A proline at the start of a helix marks the binding site on this ankyrin repeat domain-containing protein. Beside it lies a nonpolar patch of alanines and leucines, bordered by charged side chains. All structures and binding changes described here come from a computational model that assesses predicted interfaces, not from measurement.

Target sequence: MATTSSTASPQLPQAFIAAAKAGDTDTIRRMLDSGFTAINHVEPQTGFTALHYAAARNARGVLKLLLATGACDYSLRDRQGRTAARLAVEVADNPAAGRLLYDKLHAQHPQAEPTTGDEQGLRAAPQQRRR

Starting minibinder, 83 residues: MEELTAEDQKFVKQNLEWALDAYEERGMTEKELEEFADELFRESFKYKAAKLRREKGLSEEEIEKIYERRKKLFEKLLRERLQ

Modelled complex:
Amino acid sequence: MATTSSTASPQLPQAFIAAAKAGDTDTIRRMLDSGFTAINHVEPQTGFTALHYAAARNARGVLKLLLATGACDYSLRDRQGRTAARLAVEVADNPAAGRLLYDKLHAQHPQAEPTTGDEQGLRAAPQQRRR
Amino acid sequence: MEELTAEDQKFVKQNLEWALDAYEERGMTEKELEEFADELFRESFKYKAAKLRREKGLSEEEIEKIYERRKKLFEKLLRERLQ
């Protein structure tokens, strides 16, 4: 039998998602500090990752920790076709967060075109600056 | 006419926090921050204005008044943070 839930078991990704859903920055920080690596785990029922939950919940603390990992896949879409950037705008009513998440998406996937109406209204950020 | 609503304060706070987060993360100069923050604020308000027209039926004049009072607060707070 594999190790208990204290390592990379299925329960750990579920706990990470639950913490993001709750906006529980302290739990996210502790899990990341302990070496949690399944940053992009997808909850099957919703298609949400932790990033989707943090964006939809406007959980700035969780968002900052996730962004700092450098491991988020900003292009992942939930079961309704929405990226985290779109959720920040549509659900959290936070276009500033949406712009920042869109900038991350565009930097990560520079050839990707916005496919949702809300993302089409976001301007490309100046992440192309050489500074 | 210059009384700030809770929604005004929330909008300004959100934009200020994210602008300052980007400033620290990217190592911007203060001039670069001022330019980025202005762009972020304008784009963020564009989405909010569209919602205000659609959901509240506000006139362009009333939307402009909201923009100006939020912008004044935003610029004041950004300047205070830069000292």

Every edit is made in the binder, and each step builds on the running best, initially the starting design.

Against the running best, step 1, R26W with E32G, likely loses heavily on binding. Binder Arg26 originally forms a salt bridge with target Asp103, and binder Glu32 rests against target Arg131. Tryptophan removes a charge and glycine may loosen helix 2, but the variant cannot be placed reliably.

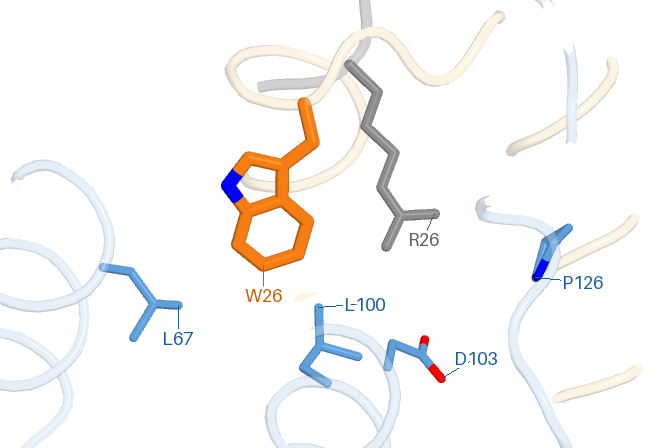
R26W laid onto the earlier pose, with the old side chain gray, the new one orange, and target Leu67, Leu100, Asp103 and Pro126 blue. In every panel, a dashed line is a polar contact in that particular model; the text goes by what most predictions agree on, which may be fewer bonds.

In step 2, scoring of A22L with E43K places predicted binding below the running best. Binder Leu22 meets target Leu100 more fully than alanine does, but position 43 gives up its salt bridge to target Arg99 and the binder shifts. The two effects cannot be separated.

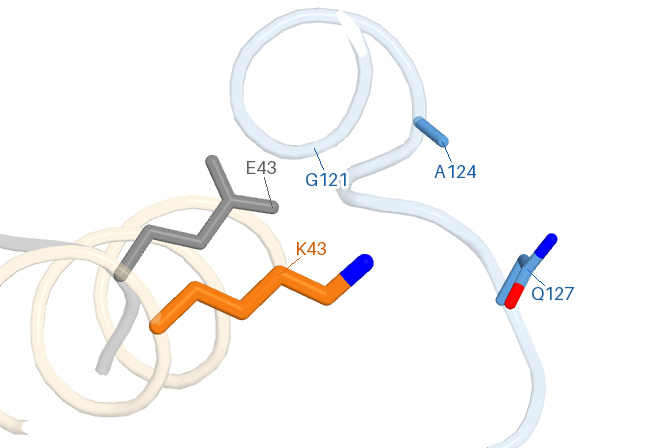
E43K with target Gly121, Ala124 and Gln127, the old binder laid onto the new pose.

Step 3 builds Q14E and S44N into the running best, giving a much weaker predicted binder. Before editing, binder Gln14 touches target Asn94, while binder Ser44 lies against target Pro95 and hydrogen-bonds to the Ala96 backbone. Asparagine may be too large there, although no dependable pose emerges.

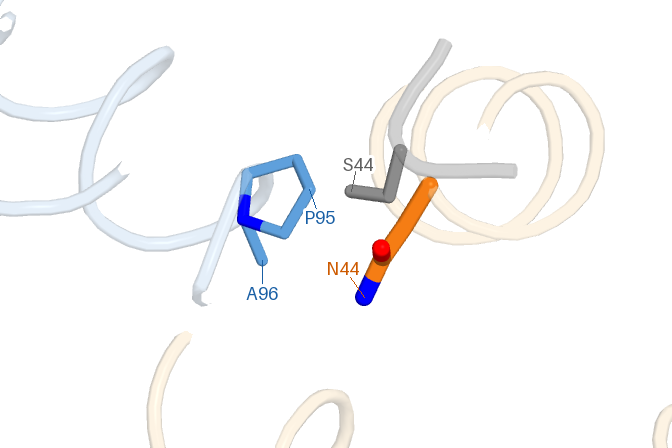
S44N beside target Pro95 and Ala96.

Where E32A, E39Q and L40N are made in step 4, predicted affinity falls sharply. Binder Leu40 covers target Ala96, Arg99 and Leu100, whereas asparagine offers only a hydrogen bond to Arg99. Binder positions 32 and 39 also disengage as the pose moves. Lost nonpolar packing plausibly contributes.

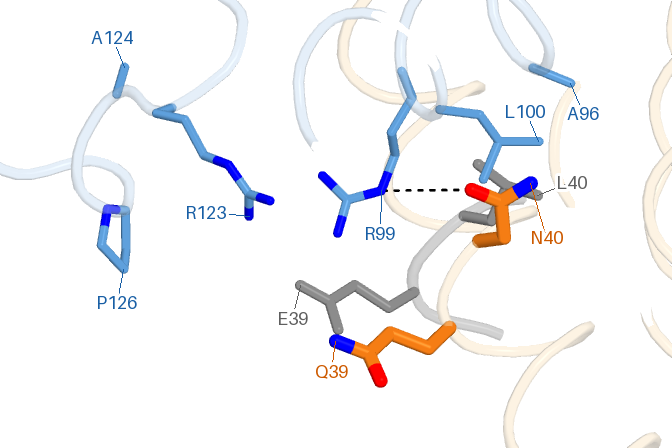
L40N and E39Q near target Ala96, Arg99 and Leu100.

Against the running best, step 5, R26Y with E43D, likely loses on binding. Binder Tyr26 forfeits the bridge to target Asp103 and merely grazes target Lys104. Binder Asp43 pairs with both Arg99 and Arg123 of the target, so an added salt bridge does not guarantee a better design.

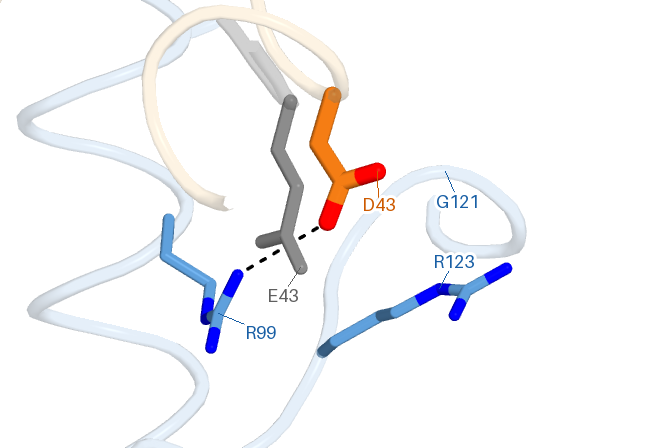
E43D with target Arg99, Gly121 and Arg123.

Scoring of E17R, F36I and E39R in step 6 puts predicted binding far below the running best, with no trustworthy pose. The new arginines replace glutamates facing target Arg60 and Arg99 and could be repelled. Isoleucine may also cover target Leu100 less well than binder Phe36 does.

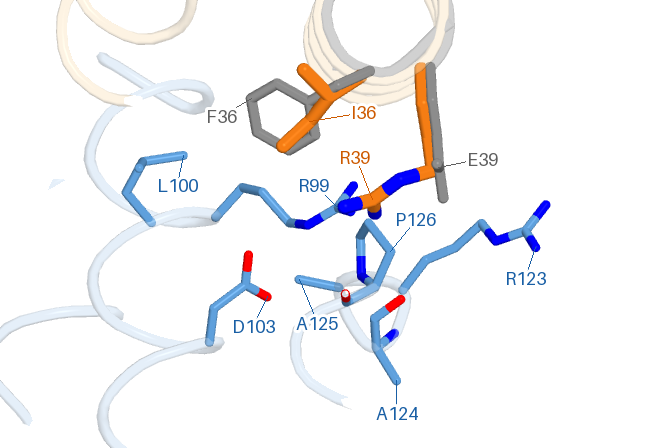
E39R and F36I laid onto the earlier pose, near target Arg99, Leu100 and Asp103.

The step 7 variant, carrying W18F, D21E and Y47F, is predicted to be much the weaker binder. Binder Trp18 spans target Arg60, Leu63, Ala96, Ala97 and Leu100, a surface that a smaller ring may underfill. Binder Asp21 bridges target Arg60 and Lys64, and binder Tyr47 touches target Pro95. The new arrangement is uncertain, and no single edit can be blamed.

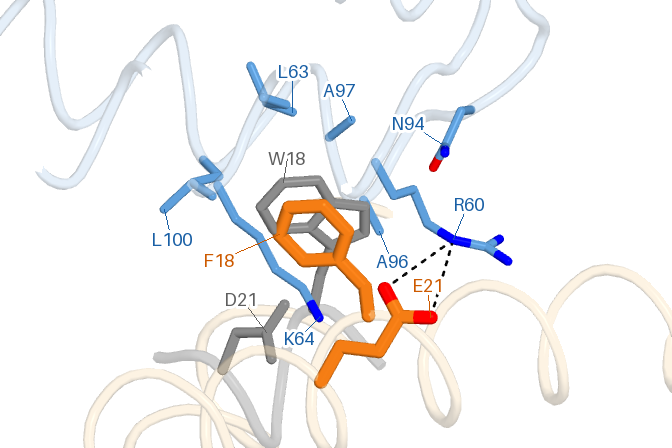
W18F and D21E among target Arg60, Leu63, Lys64 and Leu100.

With E39P and E43D in step 8, modelled affinity drops steeply. Both positions lose their salt bridges to target Arg99, and binder Tyr47 and Lys48 slide off target Pro95. Proline lacks a backbone hydrogen-bond donor and may distort helix 2.

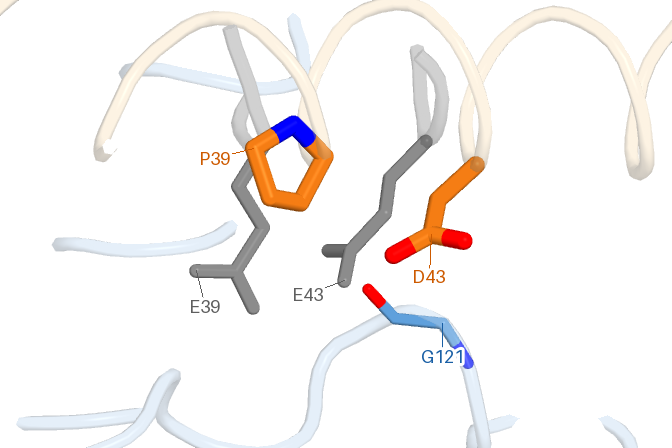
E43D and E39P with target Gly121, the old binder laid onto the new pose.

Against the running best, step 9, combining E17Q, E25Q and E39W, likely loses badly on binding. The original glutamates meet target Arg60, Lys104 and Arg99, respectively. Removing these charges together may weaken attraction to the basic surface, though the variant's placement is unresolved.

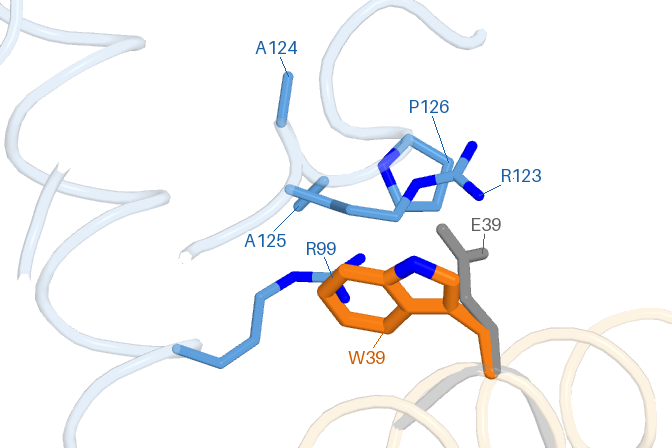
E39W laid onto the earlier pose, near target Arg99, Arg123 and Pro126.

In step 10, scoring of R26L with Y47L places expected binding far below the running best. Binder Leu26 has no lasting contact to replace the bridge to target Asp103, and position 47 moves from target Pro95 to Val89. Binder Lys48 loses its hydrogen bond to the target Asp93 backbone. Leucine may substitute poorly for a ring at position 47.

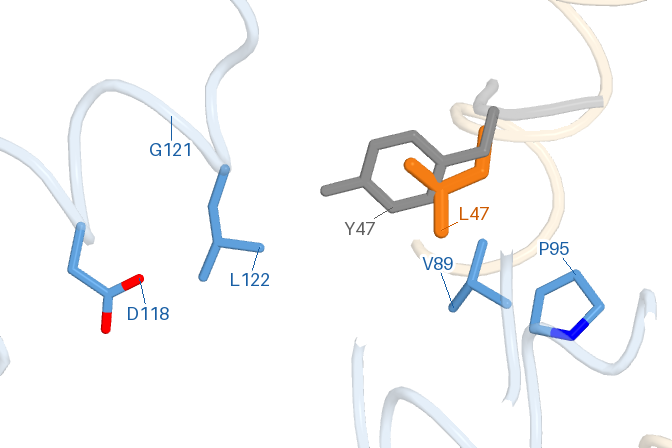
Y47L near target Val89, Pro95 and Leu122.

Step 11 builds E43G, Y47F and K48E into the running best and yields the stronger predicted binder, so all three edits are carried forward. Where tyrosine meets only target Pro95, binder Phe47 also reaches target Val89, Arg99, Asp118, Glu119 and Leu122. In the shifted pose, binder Lys10 and Gln14 engage target Asp93, and binder Phe11 settles on target Pro95.

There are apparent costs. Binder Gly43 gives up the bridge to target Arg99, and binder Glu48 puts a like charge near target Asp93, the former lysine's partner. Bridges from binder Glu25, Arg26 and Glu39 to target Lys104, Asp103 and Arg99 also disappear. Broader burial of a ring without a hydroxyl may outweigh these losses, but Y47F is never tested alone and also appears in the losing step 7.

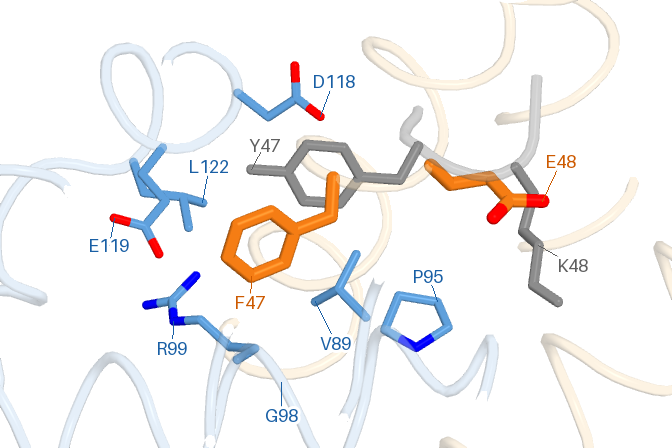
Y47F and K48E with target Val89, Pro95, Arg99 and Leu122.

Where Q14E and K51R are made in step 12, computed affinity falls a long way, and the pose becomes uncertain. Binder Gln14 hydrogen-bonds to the backbone of target Asp93, whose side chain pairs with binder Lys51. Glutamate cannot donate such a bond and adds negative charge nearby, a possible liability in step 3 as well.

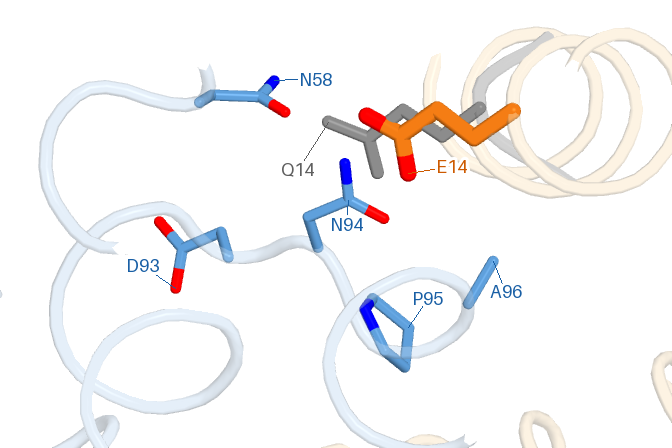
Q14E near target Asn58, Asp93 and Asn94.

Against the running best, step 13, with F11Y, F36D and F47P, likely loses on binding by a wide margin. Binder Phe11 covers target Pro95, binder Phe36 covers target Leu100, and binder Phe47 fills the patch around target Val89. No reliable pose results, perhaps because the edits disturb all these nonpolar contacts and put proline in a helix.

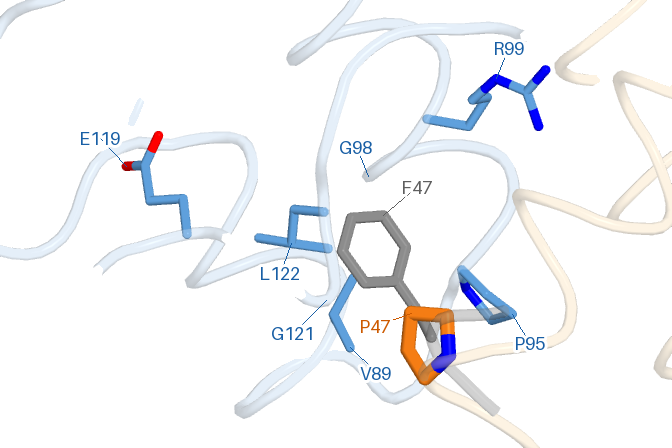
F47P among target Val89, Pro95, Arg99 and Leu122.

Scoring of F11Y, D21E and R54L in step 14 leaves predicted binding far below the running best, without a credible placement. The edits add a hydroxyl near target Pro95 and remove the charge paired with target Asp118. As in step 7, glutamate at binder position 21 may be too long to suit target Arg60 and Lys64.

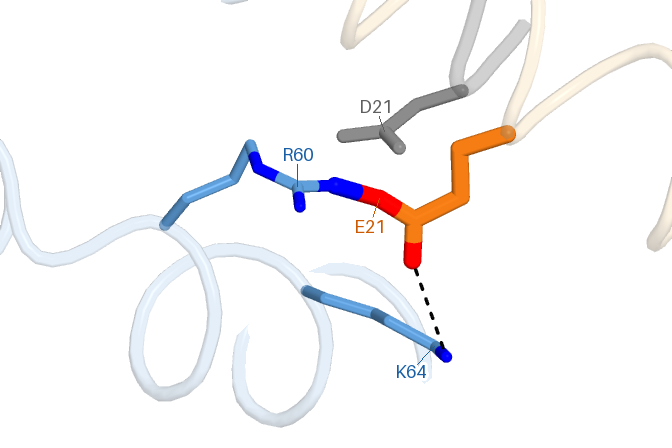
D21E with target Arg60 and Lys64.

The S44Q and F47K variant of step 15 is expected to bind far more weakly, and its contacts cannot be assigned. Binder Ser44 sits against target Pro95 and Ala96, where glutamine, like asparagine earlier, may not fit. Lysine at position 47 replaces a broadly packed ring with a flexible, charged chain.

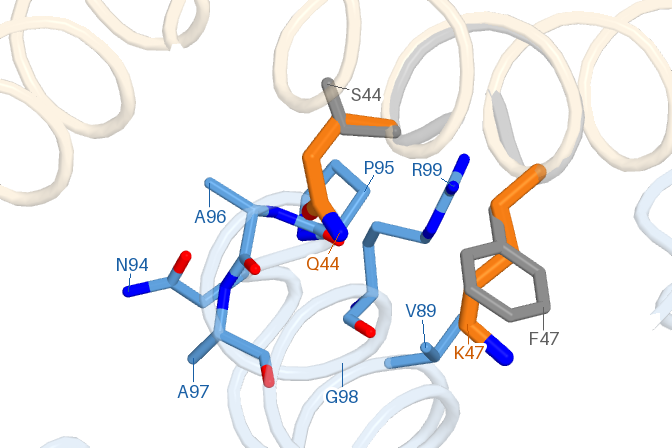
F47K and S44Q laid onto the earlier pose, near target Val89, Pro95 and Ala96.

With Q14M and N15Q in step 16, predicted affinity declines sharply. Methionine cannot reproduce the hydrogen bond from binder Gln14 to the target Asp93 backbone. Binder Asn15 only brushes target Ala96, and with no settled pose the effect of lengthening it is unclear.

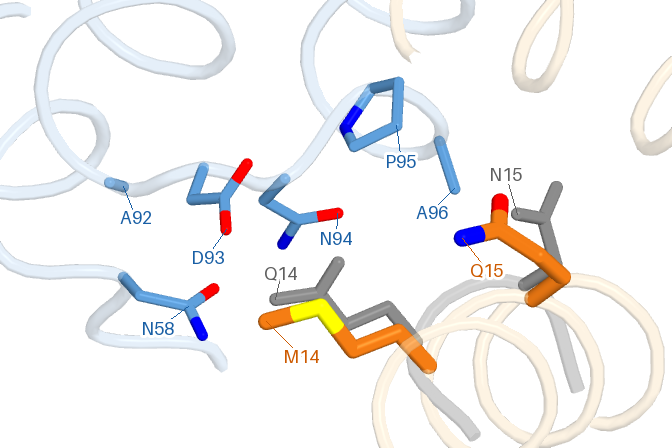
Q14M and N15Q near target Asp93, Asn94 and Ala96.

Against the running best, step 17, comprising K10Y, K46T and R54Q, likely loses heavily on binding. Binder Tyr10 trades a salt bridge with target Asp93 for hydrogen bonds to that residue's backbone and to target Asn58. Position 46 leaves target Leu122, and position 54 loses its bridge to target Asp118. The new hydrogen bonds apparently do not compensate.

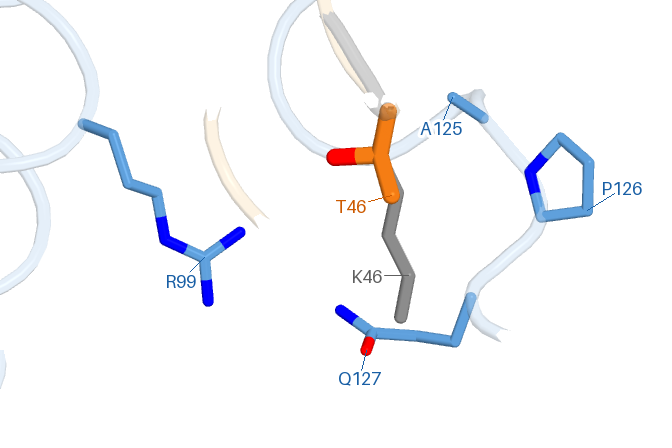
K46T with target Arg99, Ala125 and Pro126, the old binder laid onto the new pose.

In step 18, scoring of F11L, E17S and L40K puts modelled binding far below the running best, with the pose in doubt. The edits remove the ring on target Pro95 and a salt bridge to target Arg60. Binder Lys40 would also bring positive charge where leucine meets target Ala96, Arg99 and Leu100, echoing the polar replacement in step 4.

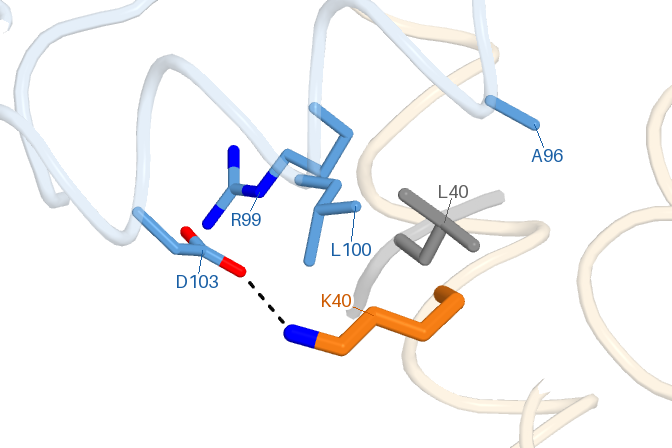
L40K near target Ala96, Arg99, Leu100 and Asp103.

Step 19 builds E39K and A50S into the running best, giving the stronger predicted binder, and both edits are kept. Binder Ala50 rests on target Asp118, whereas serine, with its added hydroxyl, hydrogen-bonds to the target Gly121 backbone. Position 39 exchanges a glancing contact with target Arg99 for one with target Asp103, and binder Leu40 leaves target Ala96 as the pose shifts. The hydrogen bond, a better charge match or both may help. Unlike the earlier edits at position 39, this one has no salt bridge to break.

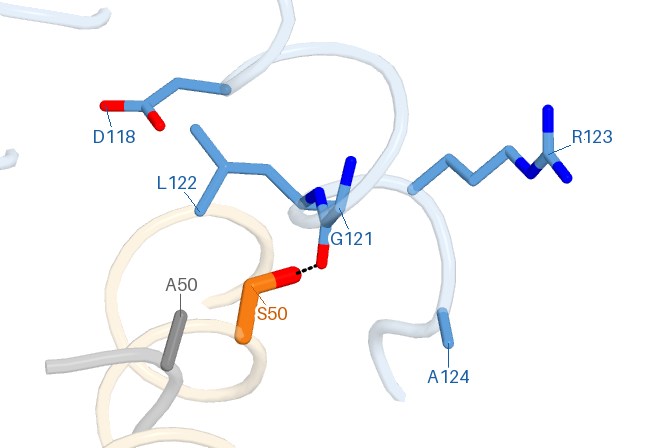
A50S with target Asp118, Gly121 and Leu122.

The overall best is the step 19 design, which carries E39K, E43G, Y47F, K48E and A50S. It is predicted to bind far better than the start, through a confidently modelled interface.

Final sequence: MEELTAEDQKFVKQNLEWALDAYEERGMTEKELEEFADKLFRGSFKFEASKLRREKGLSEEEIEKIYERRKKLFEKLLRERLQ

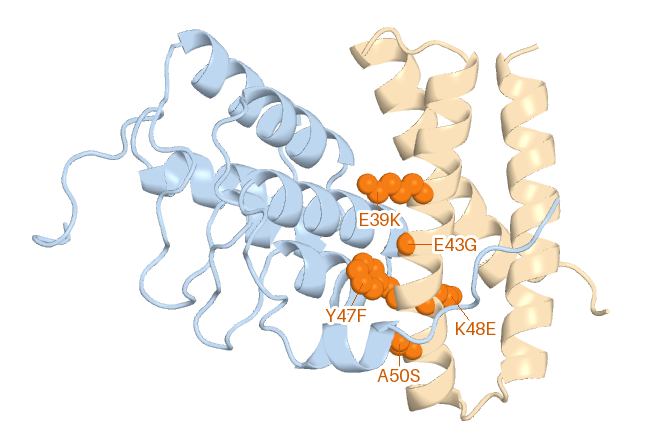
The whole final complex, with the target pale blue, the binder pale orange and side chains that differ from the start as orange spheres.

The predictions favor a nonpolar core with polar partners around its rim, although preferences at single positions are inferred from grouped edits. In the core, binder Trp18 supplies a large ring against target Leu63, Leu67, Ala96, Ala97 and Leu100. Binder Phe11 covers target Pro95, and binder Phe36 and Leu40 cover target Leu100. Binder Phe47 lies among target Val89, Gly98, Arg99, Tyr102 and Leu122, while a small serine suits the close approach at binder position 44.

At the rim, the predictions favor binder Asp21 and Glu25 facing the basic patch of target Arg60 and Lys64, and binder Lys10 and Lys51 facing target Asp93. Binder Gln14, Ser50 and Arg53 provide hydrogen bonds to the target backbone. The predictions disfavor proline in helix 2, polar or charged replacements in the core, smaller side chains in place of its aromatic rings, and added bulk at position 44. Some outlying salt bridges appear expendable when packing broadens in exchange.